Fitting a minibinder to a tyrosine loop and its neighboring helix

A tyrosine sits between two prolines in a loop of a DUF3598 family protein from the Terrabacteria group, offering a partner both an aromatic ring and a hydroxyl. This protein, possibly one domain of a longer chain, was the target for a 78-residue helical minibinder. Nothing here was measured: every structure and every effect on binding is a prediction.

The target sequence: MGQWQTVTGTIAEGYRVASGLTESSPYPQGALAMQLPHFLARGFDVRPYYLGTLNVAILHGRGSANAPHQFRMTQPEITLEQVAWTDAHAPETFSFSHCRLTWNGNMFDGWVYYPHPETKPMHFQQPDLIEVLMPKIDGIGYGDRVALSVLADEIQIAGSNTG

The starting binder: MIKKNIKFNIKELKKIYKEIKKLEKRVKKIIKKISKISPKQYENMSEEDKEKVDDLMYEAIELLAAVVELKEKIKELQ

The two are predicted to dock like this:
């Protein structure tokens, strides 16, 4: 009995993928590629999904400076705790919540992807970025307009505050 | 009966370690091949060629997930 909340956004490059840190790889999100096997082994079947997240920039910056970004993962369906996907640092916790992406009249089922930052600094950005795992969508690219539907009981997006 | 189970576990552990090494060797070859492709080169590939690269990476992901599962199985036998 989930209540779907739909927002409009655009496909954007994430700040991690735009850094150029993956210059020796065709996949700008190399960390995700290392994480996916661990998700799969934990019973989260990632094989239907593309090897990188799509970054959805939510349209909060359409001239309104009063609406700060309020993306909160409240009750995600899946949480994988203490995933030891690399020897380089401590295990991380990841949460996933069902979502739907609508693009060019087609609807795709996927997951919001949320690495728990614990003490991670928040990025202040003019478009809010939500990372989603989607099946490969032929022809989709940055700048494309999309609708993103999430479950209101699992995720809250700015302007949907329970005020 | 206990000695038979211990001997079976040792034999199974040896098979598991050998399989892990085989899988990791294949993963290393795949990653080395993919690492020669820059993001710019990939972006300029045909959709058919992109699919071939993507398929290699999916293979690596499945192989690594199998390694993770095999390592968990080692813990159960020890």
């Amino acid at each position: 009995m989930g209540q779907w909340q739909t927002v409009t956004g655009t496909i954007a490059e994430g700040y991690r993928v735009a850094s150029g840190l993956t210059e020796s790889s065709p996949y700008p999100q190399g960390a995700l590629a290392m994480q996916l096997p661990h998700f799969l082994a934990r019973g989260f079947d990632v094989r239907p999904y593309y090897l990188g997240t799509l970054n959805v920039a939510i349209l909060h910056g359409r001239g309104s400076a009063n609406a700060p970004h309020q993306f909160r993962m409240t009750q995600p369906e899946i949480t994988l705790e203490q995933v030891a996907w690399t020897d380089a640092h401590a295990p991380e916790t990841f949460s996933f919540s069902h979502c739907r992406l609508t693009w060019n009249g087609n609807m795709f089922d996927g997951w919001v992807y949320y690495p728990h930052p614990e003490t991670k600094p928040m990025h202040f950005q003019q478009p809010d970025l939500i990372e989603v795992l989607m099946p490969k969508i032929d022809g989709i690219g940055y700048g494309d307009r999309v609708a993103l539907s999430v479950l209101a009981d699992e995720i809250q997006i700015a302007g949907s505050n329970t005020g | 009966m206990i000695k038979k189970n211990i001997k079976f576990n040792i034999k199974e552990l040896k098979k598991i370690y050998k399989e892990i090494k085989k899988l990791e060797k294949r993963v290393k070859k795949i990653i080395k091949k993919i690492s020669k492709i820059s993001p710019k080169q990939y972006e300029n590939m045909s959709e058919e060629d992109k699919e071939k690269v993507d398929d290699l990476m999916y293979e690596a992901i499945e192989l690594l997930a199998a390694v993770v599962e095999l390592k968990e199985k080692i813990k159960e036998l020890q």

At the start, the binder's first two helices touched the target loop around that tyrosine, Tyr27. Its third helix ran from Tyr27 past the target's Leu51 and along a target helix bearing Leu36, Pro37, Leu40 and Ala41. Each design made changes to the best binder so far, the template, and was compared with it.

The first design changed Ile2 to Leu and Asp54 to Glu, which weakened predicted binding. No reliable complex emerged. Ile2 had no lasting hold on the target, but Asp54, in the third helix, had packed against and hydrogen-bonded to the target's Tyr27 and formed a salt bridge with its Lys136. Glutamate keeps the charge but reaches farther, perhaps too far for that arrangement.

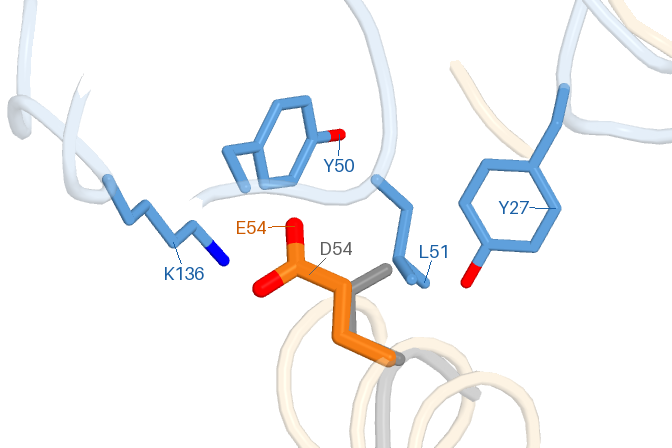
Asp54 to Glu, overlaid on the template's pose near target Tyr27 and Lys136, with the old side chain gray, the new one orange and target residues blue. Only one of the repeated predictions is pictured each time, with dashes for its possible hydrogen bonds; the text follows the consensus of the predictions, so the two can differ.

With Ile2 to Leu and Lys50 to Gln, predicted binding went down. The model could not place this binder with confidence. Neither Ile2 nor the third helix's Lys50 had made steady contact with the target, so the contacts offered no explanation.

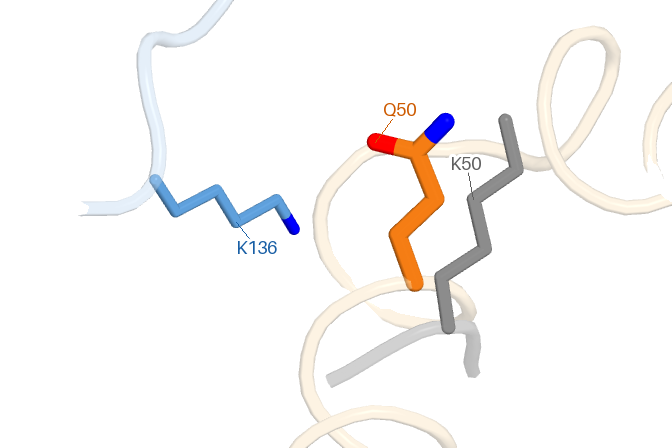
Lys50 to Gln, shown with target Lys136.

According to the model, Asp54 to Leu with Glu62 to Pro likely diminished binding. There was no dependable pose. Leucine could not supply the aspartate's charge or side-chain hydrogen bond, while proline replaced a residue that had rested on the target's Arg47 and risked kinking the third helix. Either might have been enough.

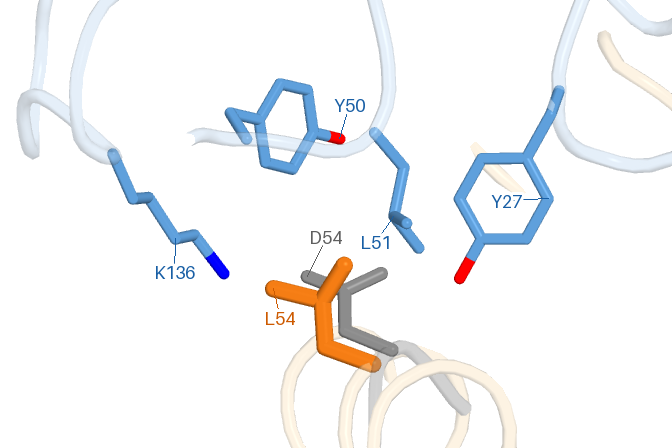
Asp54 to Leu, overlaid on the template's pose beside target Tyr27, Leu51 and Lys136.

Ile37 to Val and Tyr58 to Trp rendered the binder far more potent in the prediction. Tyr58, in the third helix, had touched the target's Leu51 and hydrogen-bonded to the backbone of its Tyr49. Tryptophan gave up that bond but spread across target Leu36, Val46, Arg47 and Leu51, a largely greasy patch that plausibly suited the broader ring. The binder's loop residue 37 went from grazing the target to no steady contact, and the pose shifted, pulling the first two helices off target Ser25 and Pro26. Trp58 looked like the main contributor, though it was not tested alone. This became the template.

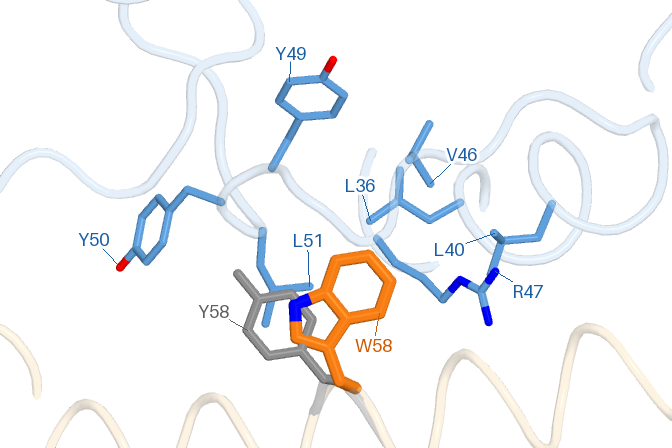
Tyr58 to Trp among target Leu36, Val46, Arg47, Tyr49 and Leu51.

The variant with Trp58 to Glu and Leu64 to Met was expected to bind far more weakly than the template. It had no credible pose. A small, charged side chain was probably a poor substitute for tryptophan on the nonpolar patch, although the change at Leu64 may also have disturbed packing on the target's Pro37.

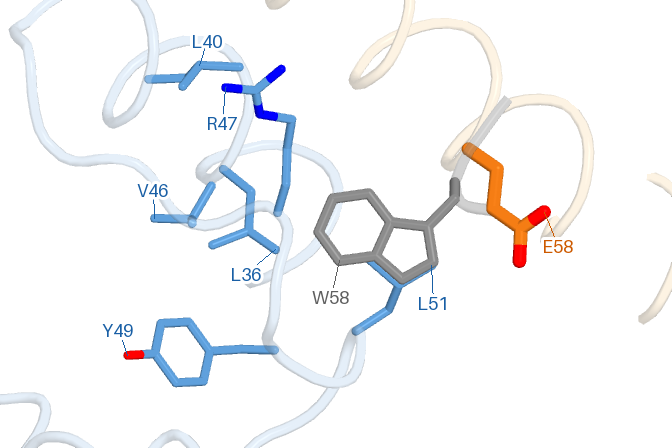
Trp58 to Glu, with target Leu36, Val46, Arg47 and Leu51.

Changing Tyr42 to Phe, Glu43 to Ile and Glu51 to Lys probably weakened predicted binding. Tyr42, in the second helix, had hydrogen-bonded to the target's Tyr50. Phenylalanine, lacking the hydroxyl, only brushed that residue and target Ala18, and the pose moved. The other two positions made no steady contact before or after, and the cause remained unclear.

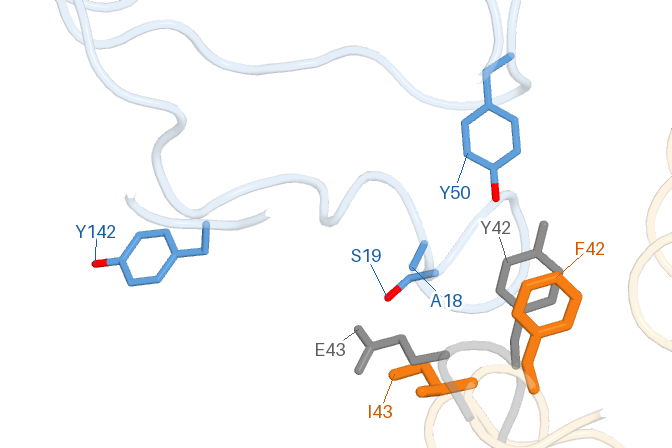
Tyr42 to Phe and Glu43 to Ile near target Ala18, Ser19, Tyr50 and Tyr142.

With Pro39 to Trp and Trp58 back to Tyr, computed binding fell sharply. The model found no convincing complex. The reversal removed the broad ring from the target's Leu36 and Val46, but tyrosine had been workable in the starting binder. Bulk in place of the second helix's Pro39, which had lain against target Arg16, may have added to the loss.

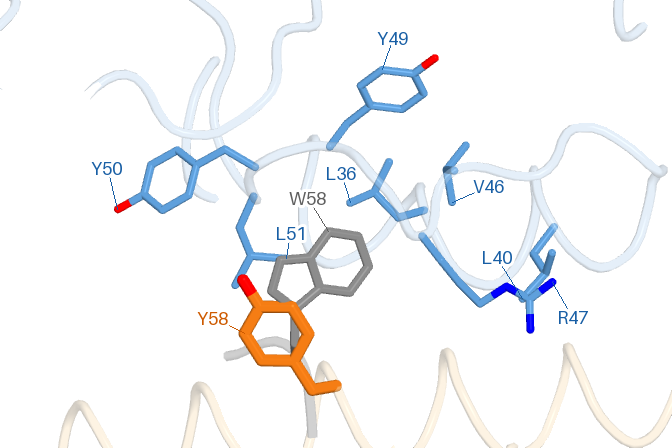
Trp58 to Tyr beside target Leu36, Val46, Arg47 and Leu51.

The model indicated that Tyr42 to Arg with Ala65 to Ile likely reduced binding a great deal. No trustworthy pose remained. Arginine put a flexible, charged chain where a ring had bonded to the target's Tyr50. Ala65, in the third helix, had nestled against target Pro37 and Leu40, where a branched side chain may not have fitted.

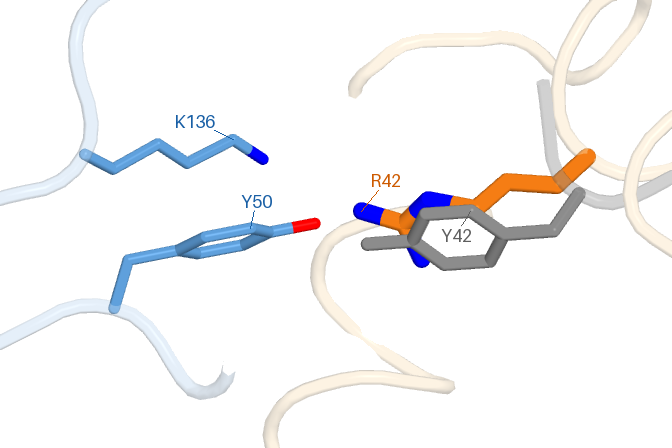
Tyr42 to Arg, overlaid on the template's pose with target Tyr50 and Lys136.

Ile2 to Leu, Ala60 to Trp and Val68 to Ile made the binder a more potent one by prediction. In the third helix, Trp60 reached the target's Tyr27, which the alanine had not. Ile68 kept valine's contacts with target His38 and Ala41 and added Pro37, while the binder's Glu62 settled against target Arg47. Extra nonpolar contact seemed the likely reason, since Leu2 stayed away from the target. All three changes entered the template.

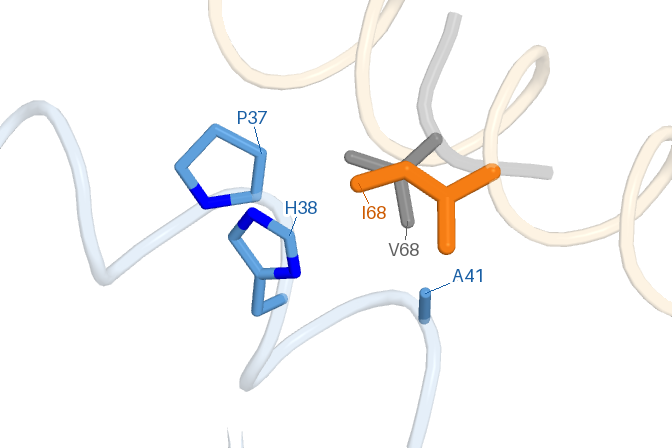
Val68 to Ile against target Pro37, His38 and Ala41.

The design carrying Tyr42 to Leu, Glu43 to Gln and Ile61 to Tyr was predicted to bind far less well than the template. It could not be positioned reliably. Tyr42 had been only skimming the target and Glu43 had no steady contact, but Ile61 had packed on target Leu36 and Pro37 from the middle of the third helix. A long ring in that central spot may have pushed the surfaces apart.

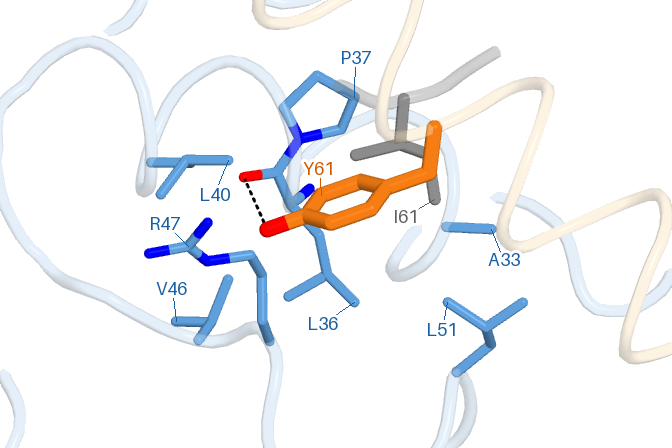
Ile61 to Tyr, surrounded by target Ala33, Leu36, Pro37 and Leu40.

Glu69 to Met, on its own, strengthened predicted binding. Both side chains lay on the target's Ala41, at the end of its helix, and an uncharged, oily chain was presumably a better neighbor for that methyl group than a carboxylate. Elsewhere, the binder's Pro39 picked up target Tyr27, and its Met57 traded target Gln29 for Pro28. Met69 was carried forward.

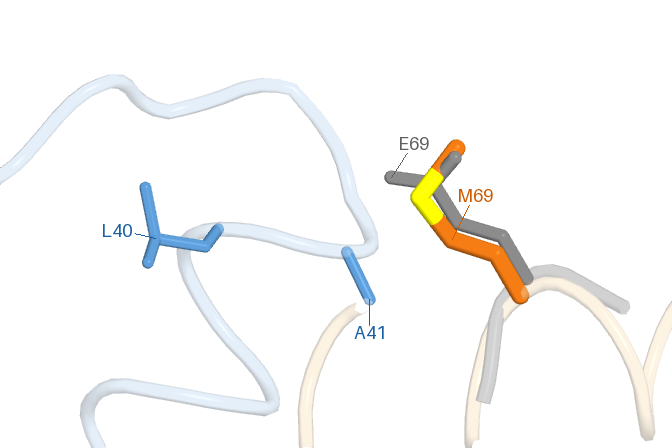
Glu69 to Met next to target Leu40 and Ala41.

After Trp60 to Tyr, Leu64 to Phe and Ala65 to Leu, modelled binding dropped steeply. Trp60 had by then been resting on the target's Ala33, which tyrosine scarcely reached. Phe64 added target His38 to its contact with Pro37, but Leu65 lost Pro37, and the binder's Trp58 lost target Val46. The added bulk may have propped the third helix away from the target.

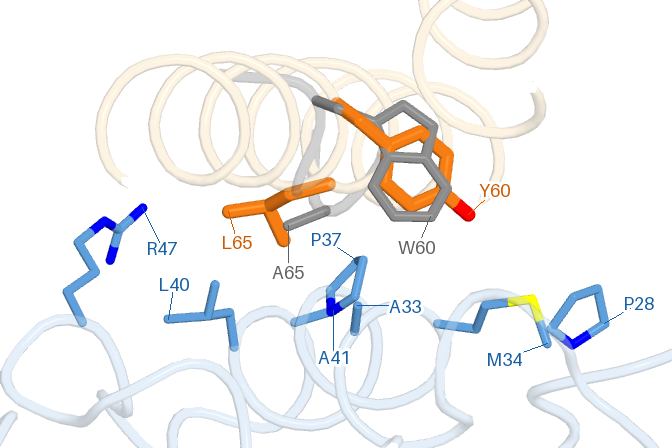
Ala65 to Leu and Trp60 to Tyr, with target Ala33, Met34, Pro37, Leu40 and Ala41.

By the model's account, Ala65 to Val alone likely diminished binding. Alanine had touched target Pro37, Leu40 and Ala41, whereas valine lost Ala41. The binder's Met57 also left target Pro28, and its Glu62 exchanged packing on target Arg47 for a salt bridge. Even this modest enlargement seemed too much, in keeping with the designs containing isoleucine or leucine here.

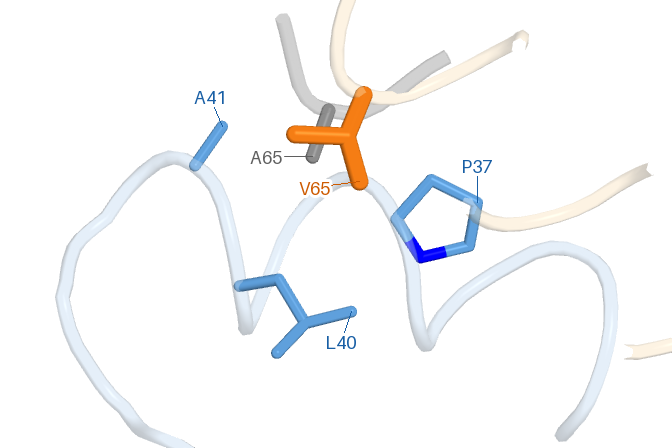
Ala65 to Val facing target Pro37, Leu40 and Ala41.

Ile16 to Ala with Tyr42 to Phe left the binder's predicted potency about the same. Position 16, in the first helix, was clear of the target throughout. Phe42 gave up tyrosine's packing on target Pro26 and its hydrogen bond to target Tyr50. Other contacts came and went, with the binder's Ile34 and Met57 reaching target Gln29, and perhaps these evened out. The template was retained.

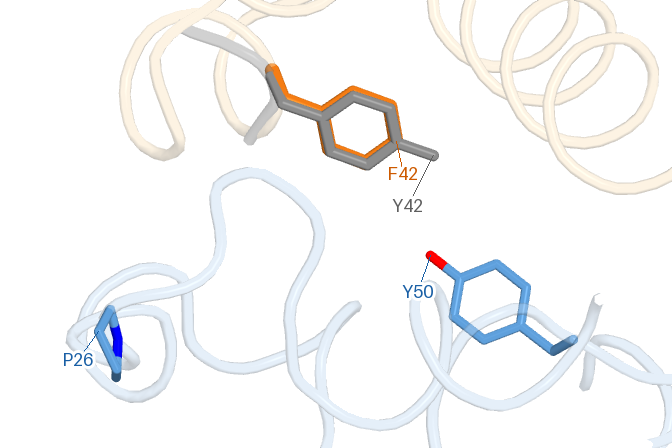
Tyr42 to Phe, shown with target Pro26 and Tyr50.

The Glu47 to His and Asp54 to Phe variant was expected to show much weaker binding than the template. Glu47, in the third helix, had formed a salt bridge with the target's Lys136, despite lying near its like-charged Asp138. Histidine made only glancing contact with the lysine. Phe54 added target Tyr50 to the aspartate's contact with Leu51, but that apparently did not compensate for removing both acids near Lys136.

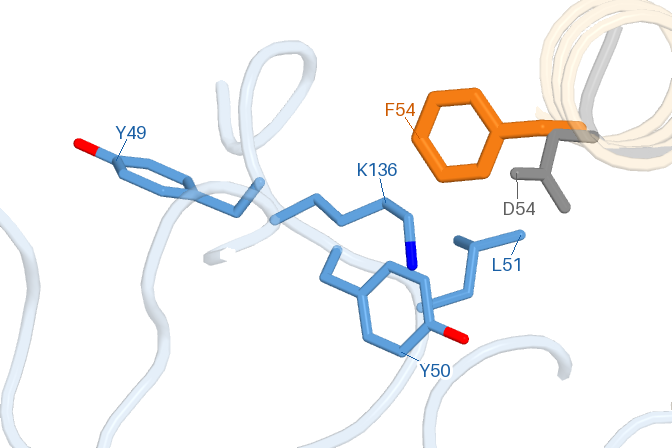
Asp54 to Phe near target Tyr50, Leu51 and Lys136.

Leu64 to Tyr and Ile68 to Thr greatly weakened predicted binding. Tyr64 touched the target's His38 as well as Pro37, but the smaller, more polar Thr68 let go of both and kept only Ala41. Losing that nonpolar cover was a plausible cause, though a ring at position 64 may also have been unwelcome.

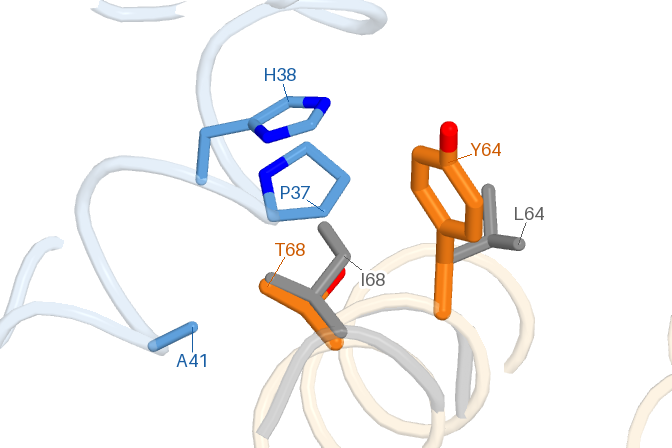
Ile68 to Thr and Leu64 to Tyr along target Pro37, His38 and Ala41.

With Ile31 to Asp and Tyr42 to Phe, predicted binding went up. Ile31, in the first helix, had made no steady contact, but aspartate hydrogen-bonded to the target's Gln29. Phe42 lost the bond to target Tyr50 and lay against Pro26 and Tyr27. The binder's Ile34 and Val37 met target Gln29 and Pro28, and its Asp54 regained a hydrogen bond to Tyr27. Since Phe42 had brought no gain in earlier combinations, Asp31 may have been what secured this loop, though it was never isolated. Both changes were kept.

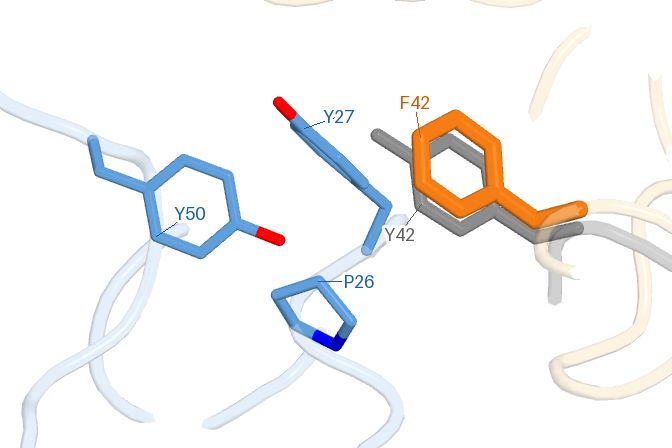
Tyr42 to Phe beside target Pro26, Tyr27 and Tyr50.

That design was the best overall, with a confidently modelled interface and far better predicted binding than the start. It carried Leu2, Asp31, Val37, Phe42, Trp58, Trp60, Ile68 and Met69.

The final binder: MLKKNIKFNIKELKKIYKEIKKLEKRVKKIDKKISKVSPKQFENMSEEDKEKVDDLMWEWIELLAAVIMLKEKIKELQ

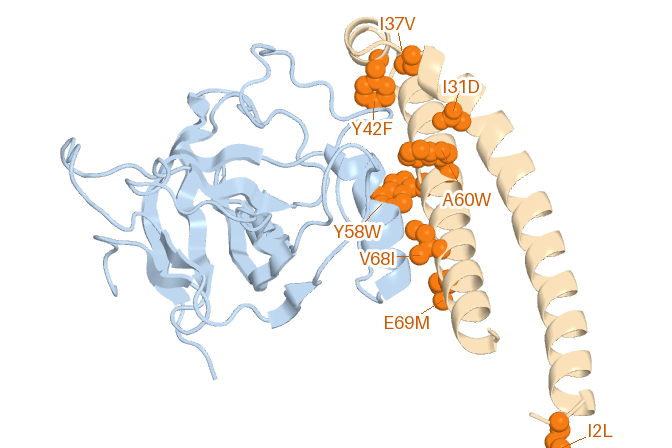
The whole final complex, with the target pale blue, the binder pale orange and side chains that differ from the start as orange spheres.

The predictions favored a binder whose third helix presented a closely fitted nonpolar face. That meant tryptophan at 58 for the target's Leu36, Val46, Arg47 and Leu51, another at 60 beside target Ala33, and aliphatic side chains at 61, 64 and 68 around target Pro37. The clearest lessons, from single changes, were to keep alanine at 65 and to prefer methionine over glutamate at 69, both facing target Ala41.

Around the target's Tyr27 loop, the favored binder combined packing from Phe42 and Met57 with well-placed acids: Asp31 for target Gln29, Asp54 for Tyr27 and Glu47 for Lys136. The predictions argued against enlarging position 65 and, less certainly because the changes came in groups, against replacing Asp54, shrinking Trp58, putting rings at 61 or 64, or introducing polar side chains or proline into the third helix's binding face.